Where on this protein would you place a positive charge? One natural spot is an aspartate in a loop of the target's surface, with a second aspartate close enough for a single side chain to pair with both. Around them lie greasy residues and, further out, a run of acidic ones. The target is a HIT family hydrolase from Bacillus coahuilensis, and the chain used here may be only one domain of it. The binder is an 80-residue minibinder. Both the structures and the binding outcomes below are computed by structure prediction, not measured in a laboratory.

Target sequence: MIETCFGCRLANKEEPVHMIWENDYVSCFLDHLPFNDGHVLILPKKHVRYLHEMDETTLMEVMGAVQLISAGVHQAFEPDGITICQNGGSFDDLTHFHMHVVPRCKGQDFAEFYREDTEEAAANSTRLLETKDKLVKAILHCEVGVK

Starting binder sequence: LKRRFVLSKELDSFFKRVFRKDEPAINRFGKFVSRLERYDTEEEAVAAFEFFVRRLMKRYGIDSEEDARRLVRLFRRSFQ

Backbone model:
């Protein structure tokens, strides 16, 4: 854990987060500036910058979490689709490996998630808490299928 | 989050220096500040600001860890 890394601080609860699910290897929490309700970030708890540097155990735990969160998002939000992505290197705003799981809606421009002029969704603490509660409940329902 | 935030001249001027007085960046910062009521606690607002600043720096190709941390410290100090 590297104290100066923002991703490390988020993944290890040294910053306030709306945690959806976690285990010893991974933290899954809501993006503070979500693109859409249910936009979740999935981070290893150890400091890893790049996918190719990740050990096998951590990799399997991260991808298992992506699978679980994706199922929970489908159940909670019934989105028109889900974007699952990782932005590395110069495009990593946390200086720490993280996967995005983003609910998508037909009325939004496909490319808008990646546009530099995209405004953040208008989320507030109440809306984030409601989203967290909805996803936590959905994840408990889905957890049987992931092990 | 109450009306406890006061935008300091130091934060405003440093933000403008980091983003080279680019009007779109300045406008985004102003919008972020105008929406601080959406956060329940100072800690939430500061964490959200760190997301905002780091994403904006990445969009502008700015890789200075030192500048990001200073922006966050100045923002935190702006709460009374």
């Amino acid at each position: 854990m590297i104290e100066t890394c923002f991703g490390c601080r988020l993944a290890n609860k040294e910053e306030p987060v709306h945690m959806i699910w976690e285990n010893d290897y991974v933290s899954c929490f809501l993006d503070h500036l979500p693109f859409n309700d249910g936009h979740v970030l999935i981070l290893p708890k150890k400091h890893v910058r790049y996918l190719h540097e990740m050990d096998e155990t951590t990799l399997m735990e991260v991808m298992g979490a992506v699978q679980l969160i994706s199922a929970g998002v489908h159940q909670a939000f019934e989105p028109d689709g889900i974007t699952i992505c990782q932005n590395g290197g110069s495009f990593d705003d946390l200086t720490h490996f993280h996967m995005h799981v983003v609910p998508r809606c037909k009325g939004q421009d496909f490319a808008e998630f990646y546009r530099e002029d995209t405004e953040e969704a208008a989320a507030n603490s109440t809306r984030l808490l409601e989203t967290k509660d909805k996803l936590v409940k959905a994840i408990l329902h889905c957890e049987v299928g992931v092990k | 989050l109450k009306r406890r935030f006061v935008l300091s001249k130091e934060l405003d001027s440093f933000f403008k220096r980091v983003f080279r007085k680019d009007e779109p960046a300045i406008n985004r910062f102003g919008k972020f500040v105008s929406r601080l009521e959406r956060y329940d606690t100072e800690e939430e607002a500061v964490a959200a600001f760190e997301f905002f600043v780091r994403r904006l720096m990445k969009r502008y190709g700015i890789d200075s860890e030192e500048d990001a941390r200073r922006l966050v410290r100045l923002f935190r100090r702006s709460f009374q």

The two aspartates are the target's Asp31 and Asp93. In the starting model, the binder's Arg55 forms salt bridges with both, while its neighbour Phe51 sits among the target's Phe6, Leu10, His32, Leu33, Leu41 and Leu94. Each step mutates the parent, meaning the best design so far.

I hope you don't mind my asking, but does R28Y/E50R reduce how well the binder is predicted to hold the target? In the parent, Arg28 on helix 2 hydrogen-bonds to the backbone of the target's Glu116 and Asp117. Glu50 on helix 3 rests on Phe6 and pairs with Arg9, though it also lies near the like-charged Glu15. Yes, the predicted hold is greatly reduced, and the parent stays. The model finds no reliable placement for either new residue, so there are no new contacts to read. Arg50 would bring a positive charge towards Arg9, a possible cause, but the two mutations can't be separated.

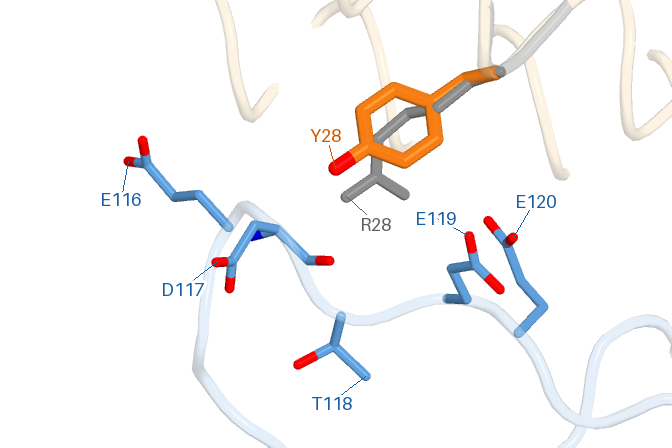
Close-up of R28Y near the target's Glu116 and Asp117, with the old side chain gray, the new one orange and the target's residues blue. Throughout, dashed lines are the polar contacts of just the one model drawn; the text goes by what most predictions agree on, which may be fewer bonds.

Is the R38K/E50D variant predicted to be a stronger binder? Arg38 on helix 2 packs against the target's Asn124, and its backbone hydrogen-bonds with that of Ser125. Glu50 still pairs with Arg9. No, it is predicted to be a much weaker binder, and the parent stays. Again the model settles on no dependable pose. Both mutations keep their charge, so the sign of the charge can't be the explanation; the shorter Asp50 may reach Arg9 less well, but Lys38 could share the blame.

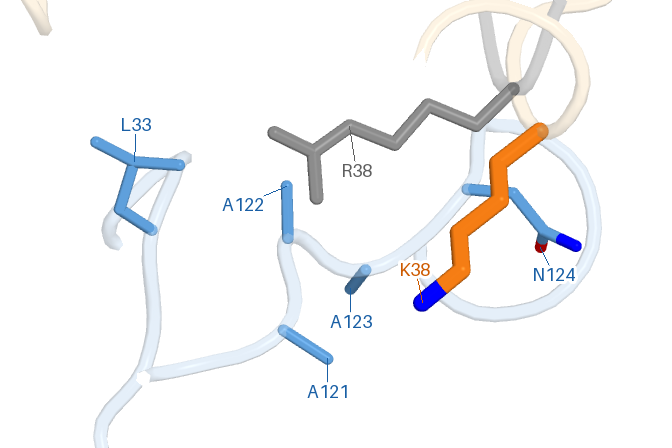
Close-up of R38K beside the target's Ala123 and Asn124.

Rank A47V against the parent: which is predicted to bind the target more strongly? Ala47, on helix 3, packs only against the target's Pro16. The variant is predicted to be stronger, and it becomes the new parent. Val47 now packs against Glu15, Pro16 and His32, and elsewhere Arg38 gains a salt bridge with Glu120. The likely reason is size: a larger nonpolar side chain covers more of this surface.

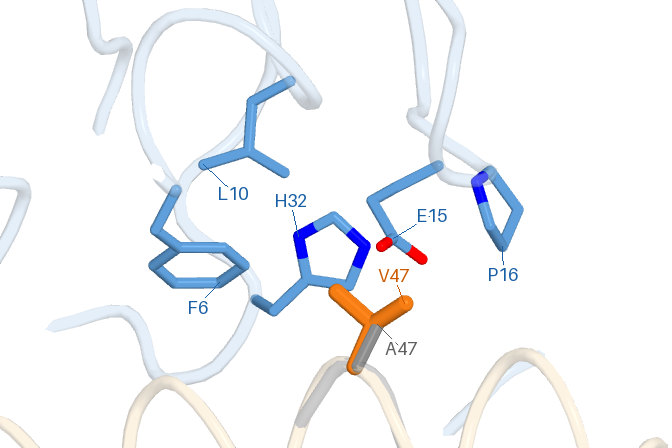
Close-up of A47V near the target's Glu15, Pro16 and His32.

Does E43Y/E50W weaken the predicted grip on the target? Glu43, on helix 3, lightly touches Pro16, while Glu50 keeps its contact with Phe6 and its salt bridge with Arg9. Yes, the predicted grip is much weaker, so the parent stays. Neither new residue has a trustworthy position in the model. Trp50 could in principle suit Phe6, but it has no charge to offer Arg9, which may matter here. Tyr43's share is unknown.

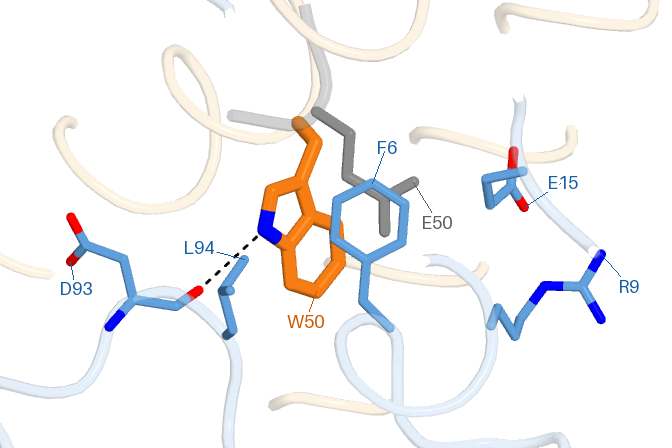
Close-up of E50W near the target's Phe6, Arg9 and Glu15.

Is the F51L variant predicted to be the stronger binder? Phe51, on helix 3, touches all six of the target's residues named at the outset. No, it is predicted to be weaker, and the parent stays. Leu51 keeps Phe6, His32 and Leu33 but loses Leu10, Leu41 and Leu94. Val47 reaches Phe6 and Arg69 hydrogen-bonds to Thr4, yet Arg38 loses its salt bridge with Glu120. Leucine is smaller and not aromatic, so it probably fills the pocket less completely.

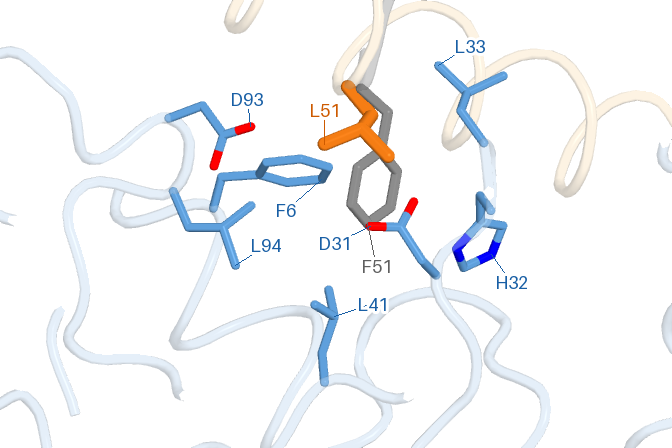
Close-up of F51L among the target's Phe6, His32, Leu33, Leu41 and Leu94.

Rank K58R/R69L against the parent: which is predicted to hold on more tightly? Lys58, on helix 3, packs against the target's Ser90, Phe91 and Asp93; Arg69, on helix 4, only brushes Thr4. The variant is predicted to be stronger and becomes the parent. Arg58 forms a salt bridge with Asp93 and hydrogen-bonds to the backbone of Phe91, while Leu69 packs against Thr4. Glu43 also settles against Pro16. Arginine can form more hydrogen bonds than lysine, which may help, but the gain belongs to the pair.

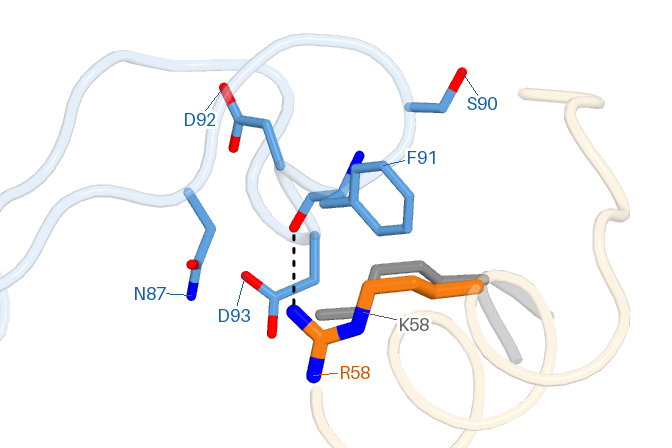
Close-up of K58R near the target's Ser90, Phe91 and Asp93.

Does A48L/E50P reduce the predicted hold? Ala48, on helix 3, grazes the target's His32 and Leu33, and Glu50 still pairs with Arg9. Yes, the hold is predicted to drop sharply, and the parent stays. No convincing pose emerges for either residue. Proline fits poorly within a helix, so Pro50 may disturb helix 3 itself. That leaves Leu48 impossible to judge.

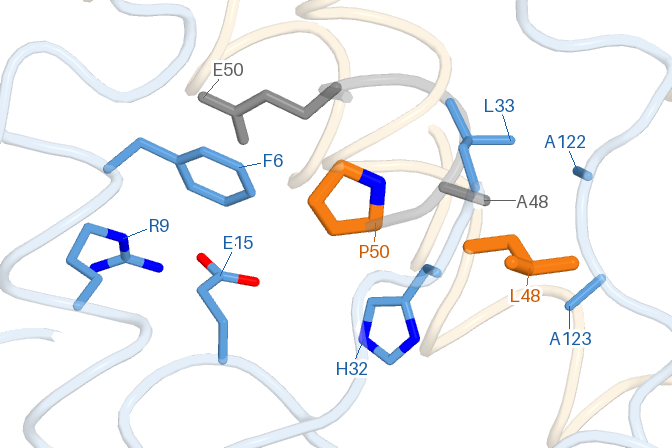
Close-up of E50P and A48L near the target's Phe6, Arg9, His32 and Leu33.

Is the R38L variant predicted to be a stronger binder? Arg38 packs against Asn124 and shares a backbone hydrogen bond with Ser125. No, it is predicted to bind about as well, and the parent stays. Leu38 packs against Ser125 instead. Asp40 loses its contacts with Ser125 and Glu43 loses Pro16, but Arg28 hydrogen-bonds to the backbone of Thr118, Phe32 packs against Leu33, and Glu37's backbone hydrogen-bonds to Arg127. These gains and losses may roughly cancel.

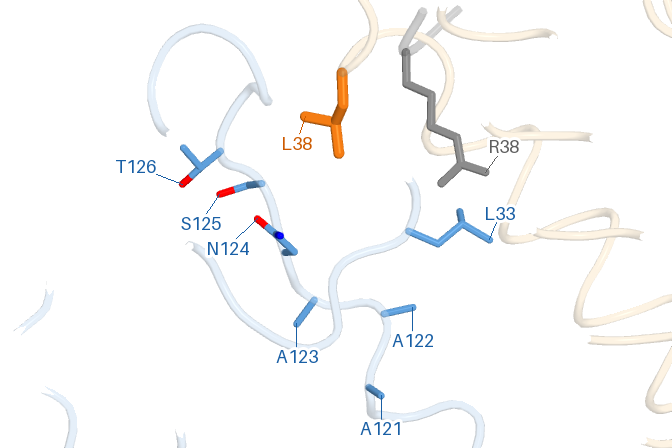
Close-up of R38L near the target's Asn124 and Ser125.

Rank R55E against the parent: which is predicted to bind more strongly? Arg55, on helix 3, bridges Asp31 and Asp93 and hydrogen-bonds to the backbone of Leu33. The parent is predicted to be far stronger, and it stays. Glu55 merely grazes Asp93. Phe51 loses Leu33 and Arg58 loses its hydrogen bond to Phe91, although Arg38's backbone gains one to Ser125. A negative side chain facing two aspartates is probably repelled.

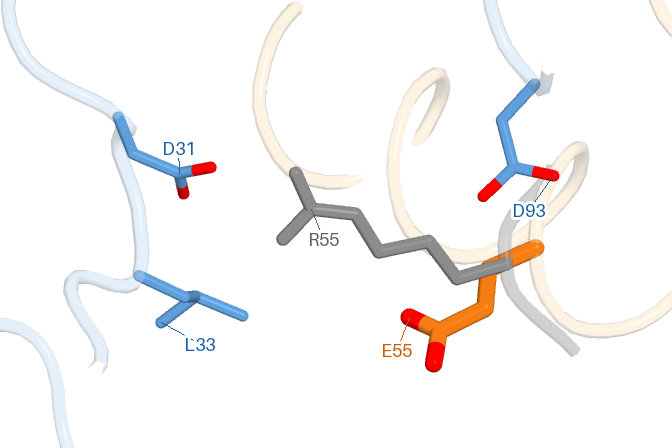
Close-up of R55E beside the target's Asp31, Leu33 and Asp93.

Does R59F loosen the predicted hold? Arg59, on helix 3, packs against the target's Glu116 and hydrogen-bonds to its backbone. No, the hold is predicted to be about the same, and the parent stays. Phe59 still packs against Glu116 but gives up the hydrogen bond. The packing that remains may be enough to compensate.

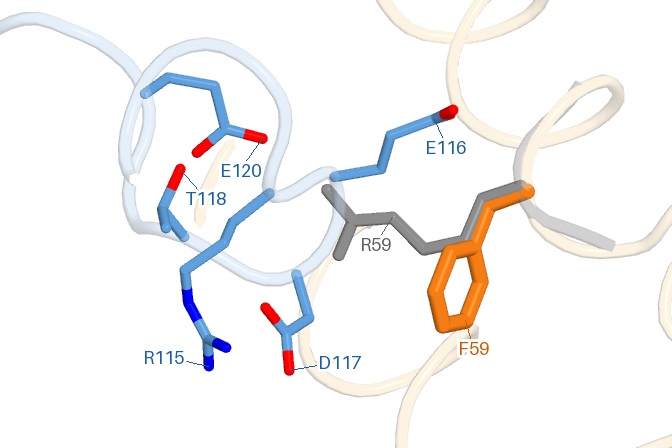
Close-up of R59F near the target's Arg115 and Glu116.

Is the R38E/F51K variant predicted to be a stronger binder? Arg38 touches Asn124 and Ser125, and Phe51 fills the greasy pocket. No, it is predicted to be much weaker, and the parent stays. Glu38 keeps both of its predecessor's contacts. Lys51 gains a salt bridge with Asp31 but keeps only Phe6 and Leu33 from the pocket, while Arg55 no longer packs against Asp93 and Arg58 loses its hydrogen bond to Phe91. A charged chain probably suits this nonpolar pocket poorly, though the mutations came together.

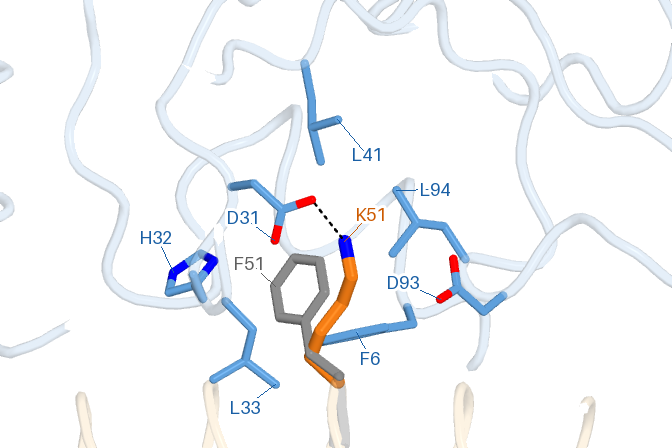
Close-up of F51K among the target's Phe6, Asp31, Leu33 and Leu94.

Rank K31R/E42V against the parent: which is predicted to bind more strongly? Lys31, on helix 2, forms a salt bridge with the target's Glu119; Glu42, on helix 3, has no steady contact. Neither: they are predicted to be equivalent, and the parent stays. Arg31 only skims Glu119 and Val42 still touches nothing steadily. Arg38 gains hydrogen bonds to Ala121 and Ser125, which may offset the weakened salt bridge.

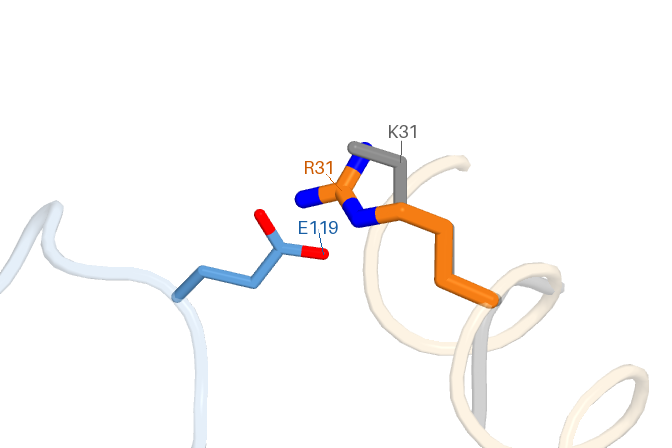
Close-up of K31R beside the target's Glu119.

Does R38F/R55F reduce the predicted hold? Arg38 packs against Asn124, and Arg55 holds the two aspartates. Yes, the hold is predicted to fall a great deal, and the parent stays. Phe38 grazes Ala123 and Ser125; Phe55 grazes Asp93, Glu116 and Glu120. Arg58 also loses its hydrogen bond to Phe91. Phenylalanine can't form a salt bridge with aspartate, a likely factor, but Phe38 may contribute too.

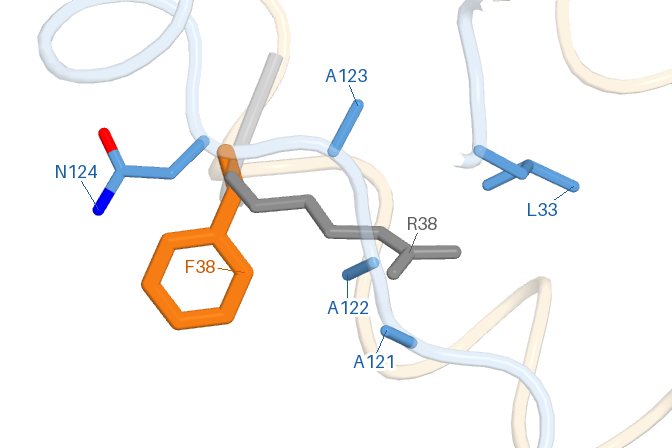
Close-up of R38F near the target's Ala123 and Asn124.

Is the R54H variant predicted to be a stronger binder? Arg54, on helix 3, packs against the target's Phe6 and Asp93, with the like-charged Arg9 nearby. No, it is predicted to be weaker, and the parent stays. Yet His54 keeps both contacts and adds a hydrogen bond to the backbone of Asp93, and Arg38's backbone gains one to Ser125. The contacts don't explain this result.

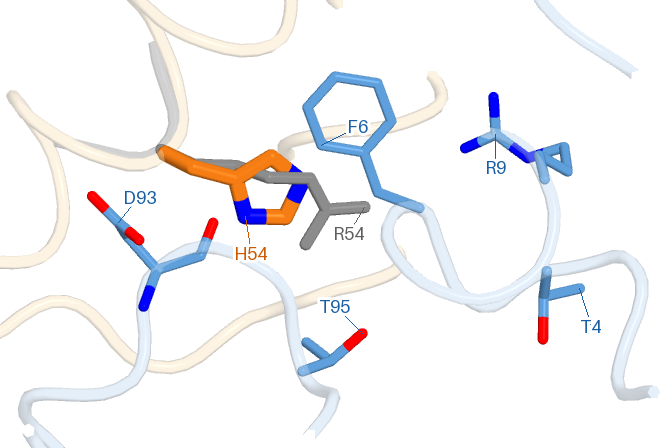
Close-up of R54H near the target's Phe6, Arg9 and Asp93.

Rank Y39F against the parent: which is predicted to bind more strongly? Tyr39, in a loop, lightly touches the target's Leu33, Ala123 and Ser125. The variant is predicted to be stronger and becomes the parent. Phe39 itself touches no more than before, only Leu33 and Ser125. The gains appear elsewhere: Lys31 packs against Glu119, Ala48 against Leu33, and Arg59 hydrogen-bonds to the backbone of Arg115. Any benefit is probably indirect.

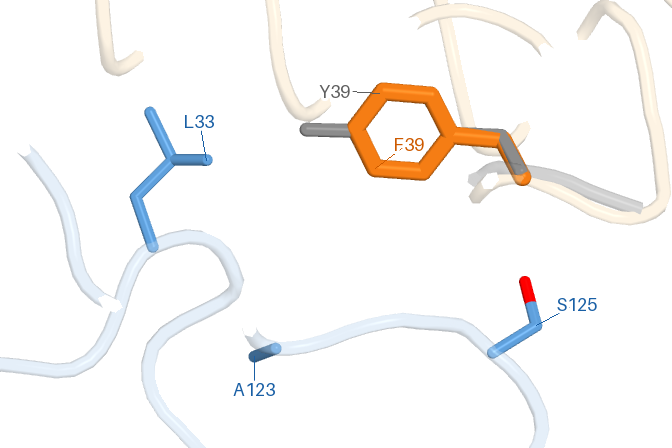
Close-up of Y39F near the target's Leu33, Ala123 and Ser125.

Does R38L, tried now on this new parent, reduce the predicted hold? Arg38 packs against Asn124, and its backbone hydrogen-bonds with Ser125. Yes, the hold is predicted to be reduced, and the parent stays. Leu38 only skims Asn124 and Arg127. Asp40 trades its Ser125 contacts for a salt bridge with Arg127, Glu44 swaps Ser125 for His18, and Glu37's backbone hydrogen-bonds to Arg127. The same mutation was neutral earlier; this time Glu44's bond to Ser125 goes too, which may tip the balance.

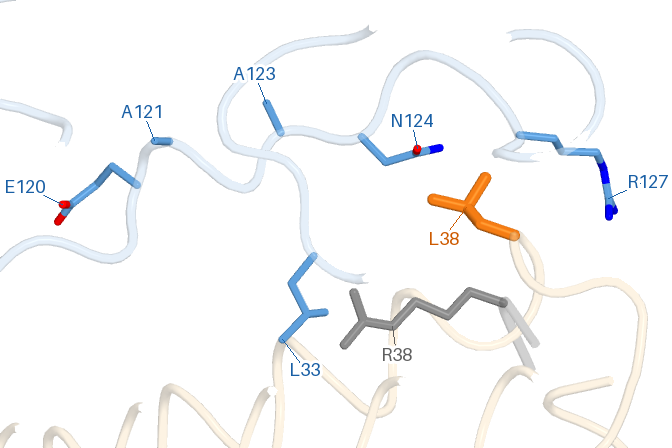
Close-up of R38L near the target's Asn124 and Arg127.

Is the V47I/A48P variant predicted to be a stronger binder? Val47 packs against Phe6, Glu15, Pro16 and His32, and Ala48 against Leu33. No, it is predicted to be much weaker, and the parent stays. Ile47 loses Phe6, while Pro48 touches His32 and Leu33. Arg76 gains a salt bridge with Glu15, but Asp40 loses its packing on Ser125, and Arg58 and Arg59 lose their backbone hydrogen bonds. Proline inside helix 3 is the likelier culprit, though Ile47 isn't cleared.

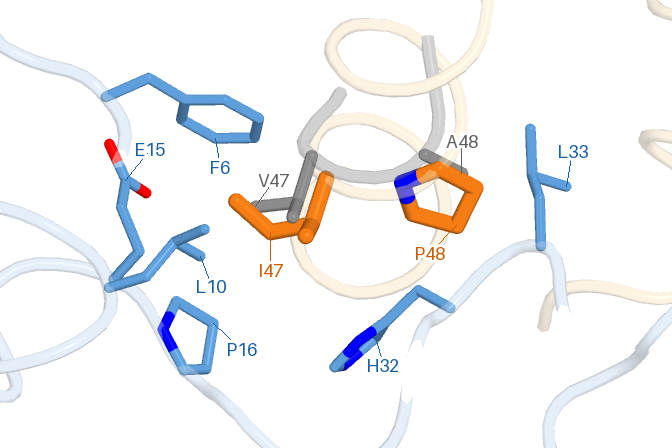
Close-up of V47I and A48P near the target's Phe6, Pro16, His32 and Leu33.

The best design overall is therefore the parent carrying A47V, K58R, R69L and Y39F. It is predicted to bind far more strongly than the starting design.

Final binder sequence: LKRRFVLSKELDSFFKRVFRKDEPAINRFGKFVSRLERFDTEEEAVVAFEFFVRRLMRRYGIDSEEDALRLVRLFRRSFQ

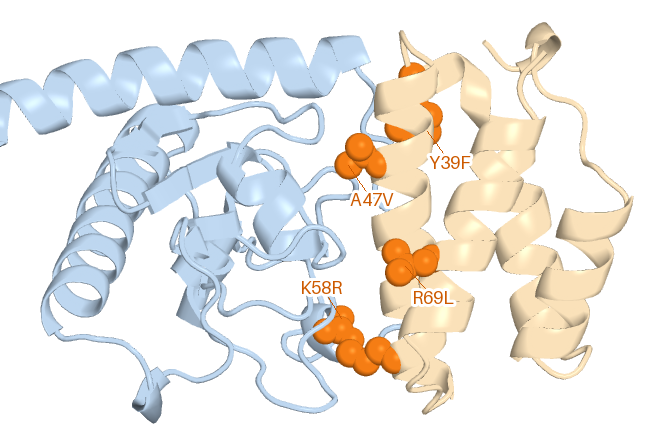
The whole final complex, with the target pale blue, the binder pale orange and the side chains that differ from the start shown as orange spheres.

So what does this target want from a binder? The predictions favor a helix that brings a large aromatic side chain to the greasy pocket: Phe51 outperforms leucine, and lysine fares badly in a paired change. Beside it, they favor arginine at 55 to meet Asp31 and Asp93; glutamate alone is very costly there. Arginine at 58 looks useful near Phe91 and Asp93, but its gain came jointly with Leu69. Valine at 47 is favored over alanine.

Keep Glu50 opposite Arg9, with some doubt: every replacement tried there did much worse, but always alongside another mutation. Avoid proline within helix 3, with the same caution. Arg54 is favored over histidine for reasons the contacts don't show, and Phe39 over tyrosine. Position 59 tolerates phenylalanine, while the effect of leucine at 38 depends on the rest of the design. Whether any of these designs truly binds remains unknown.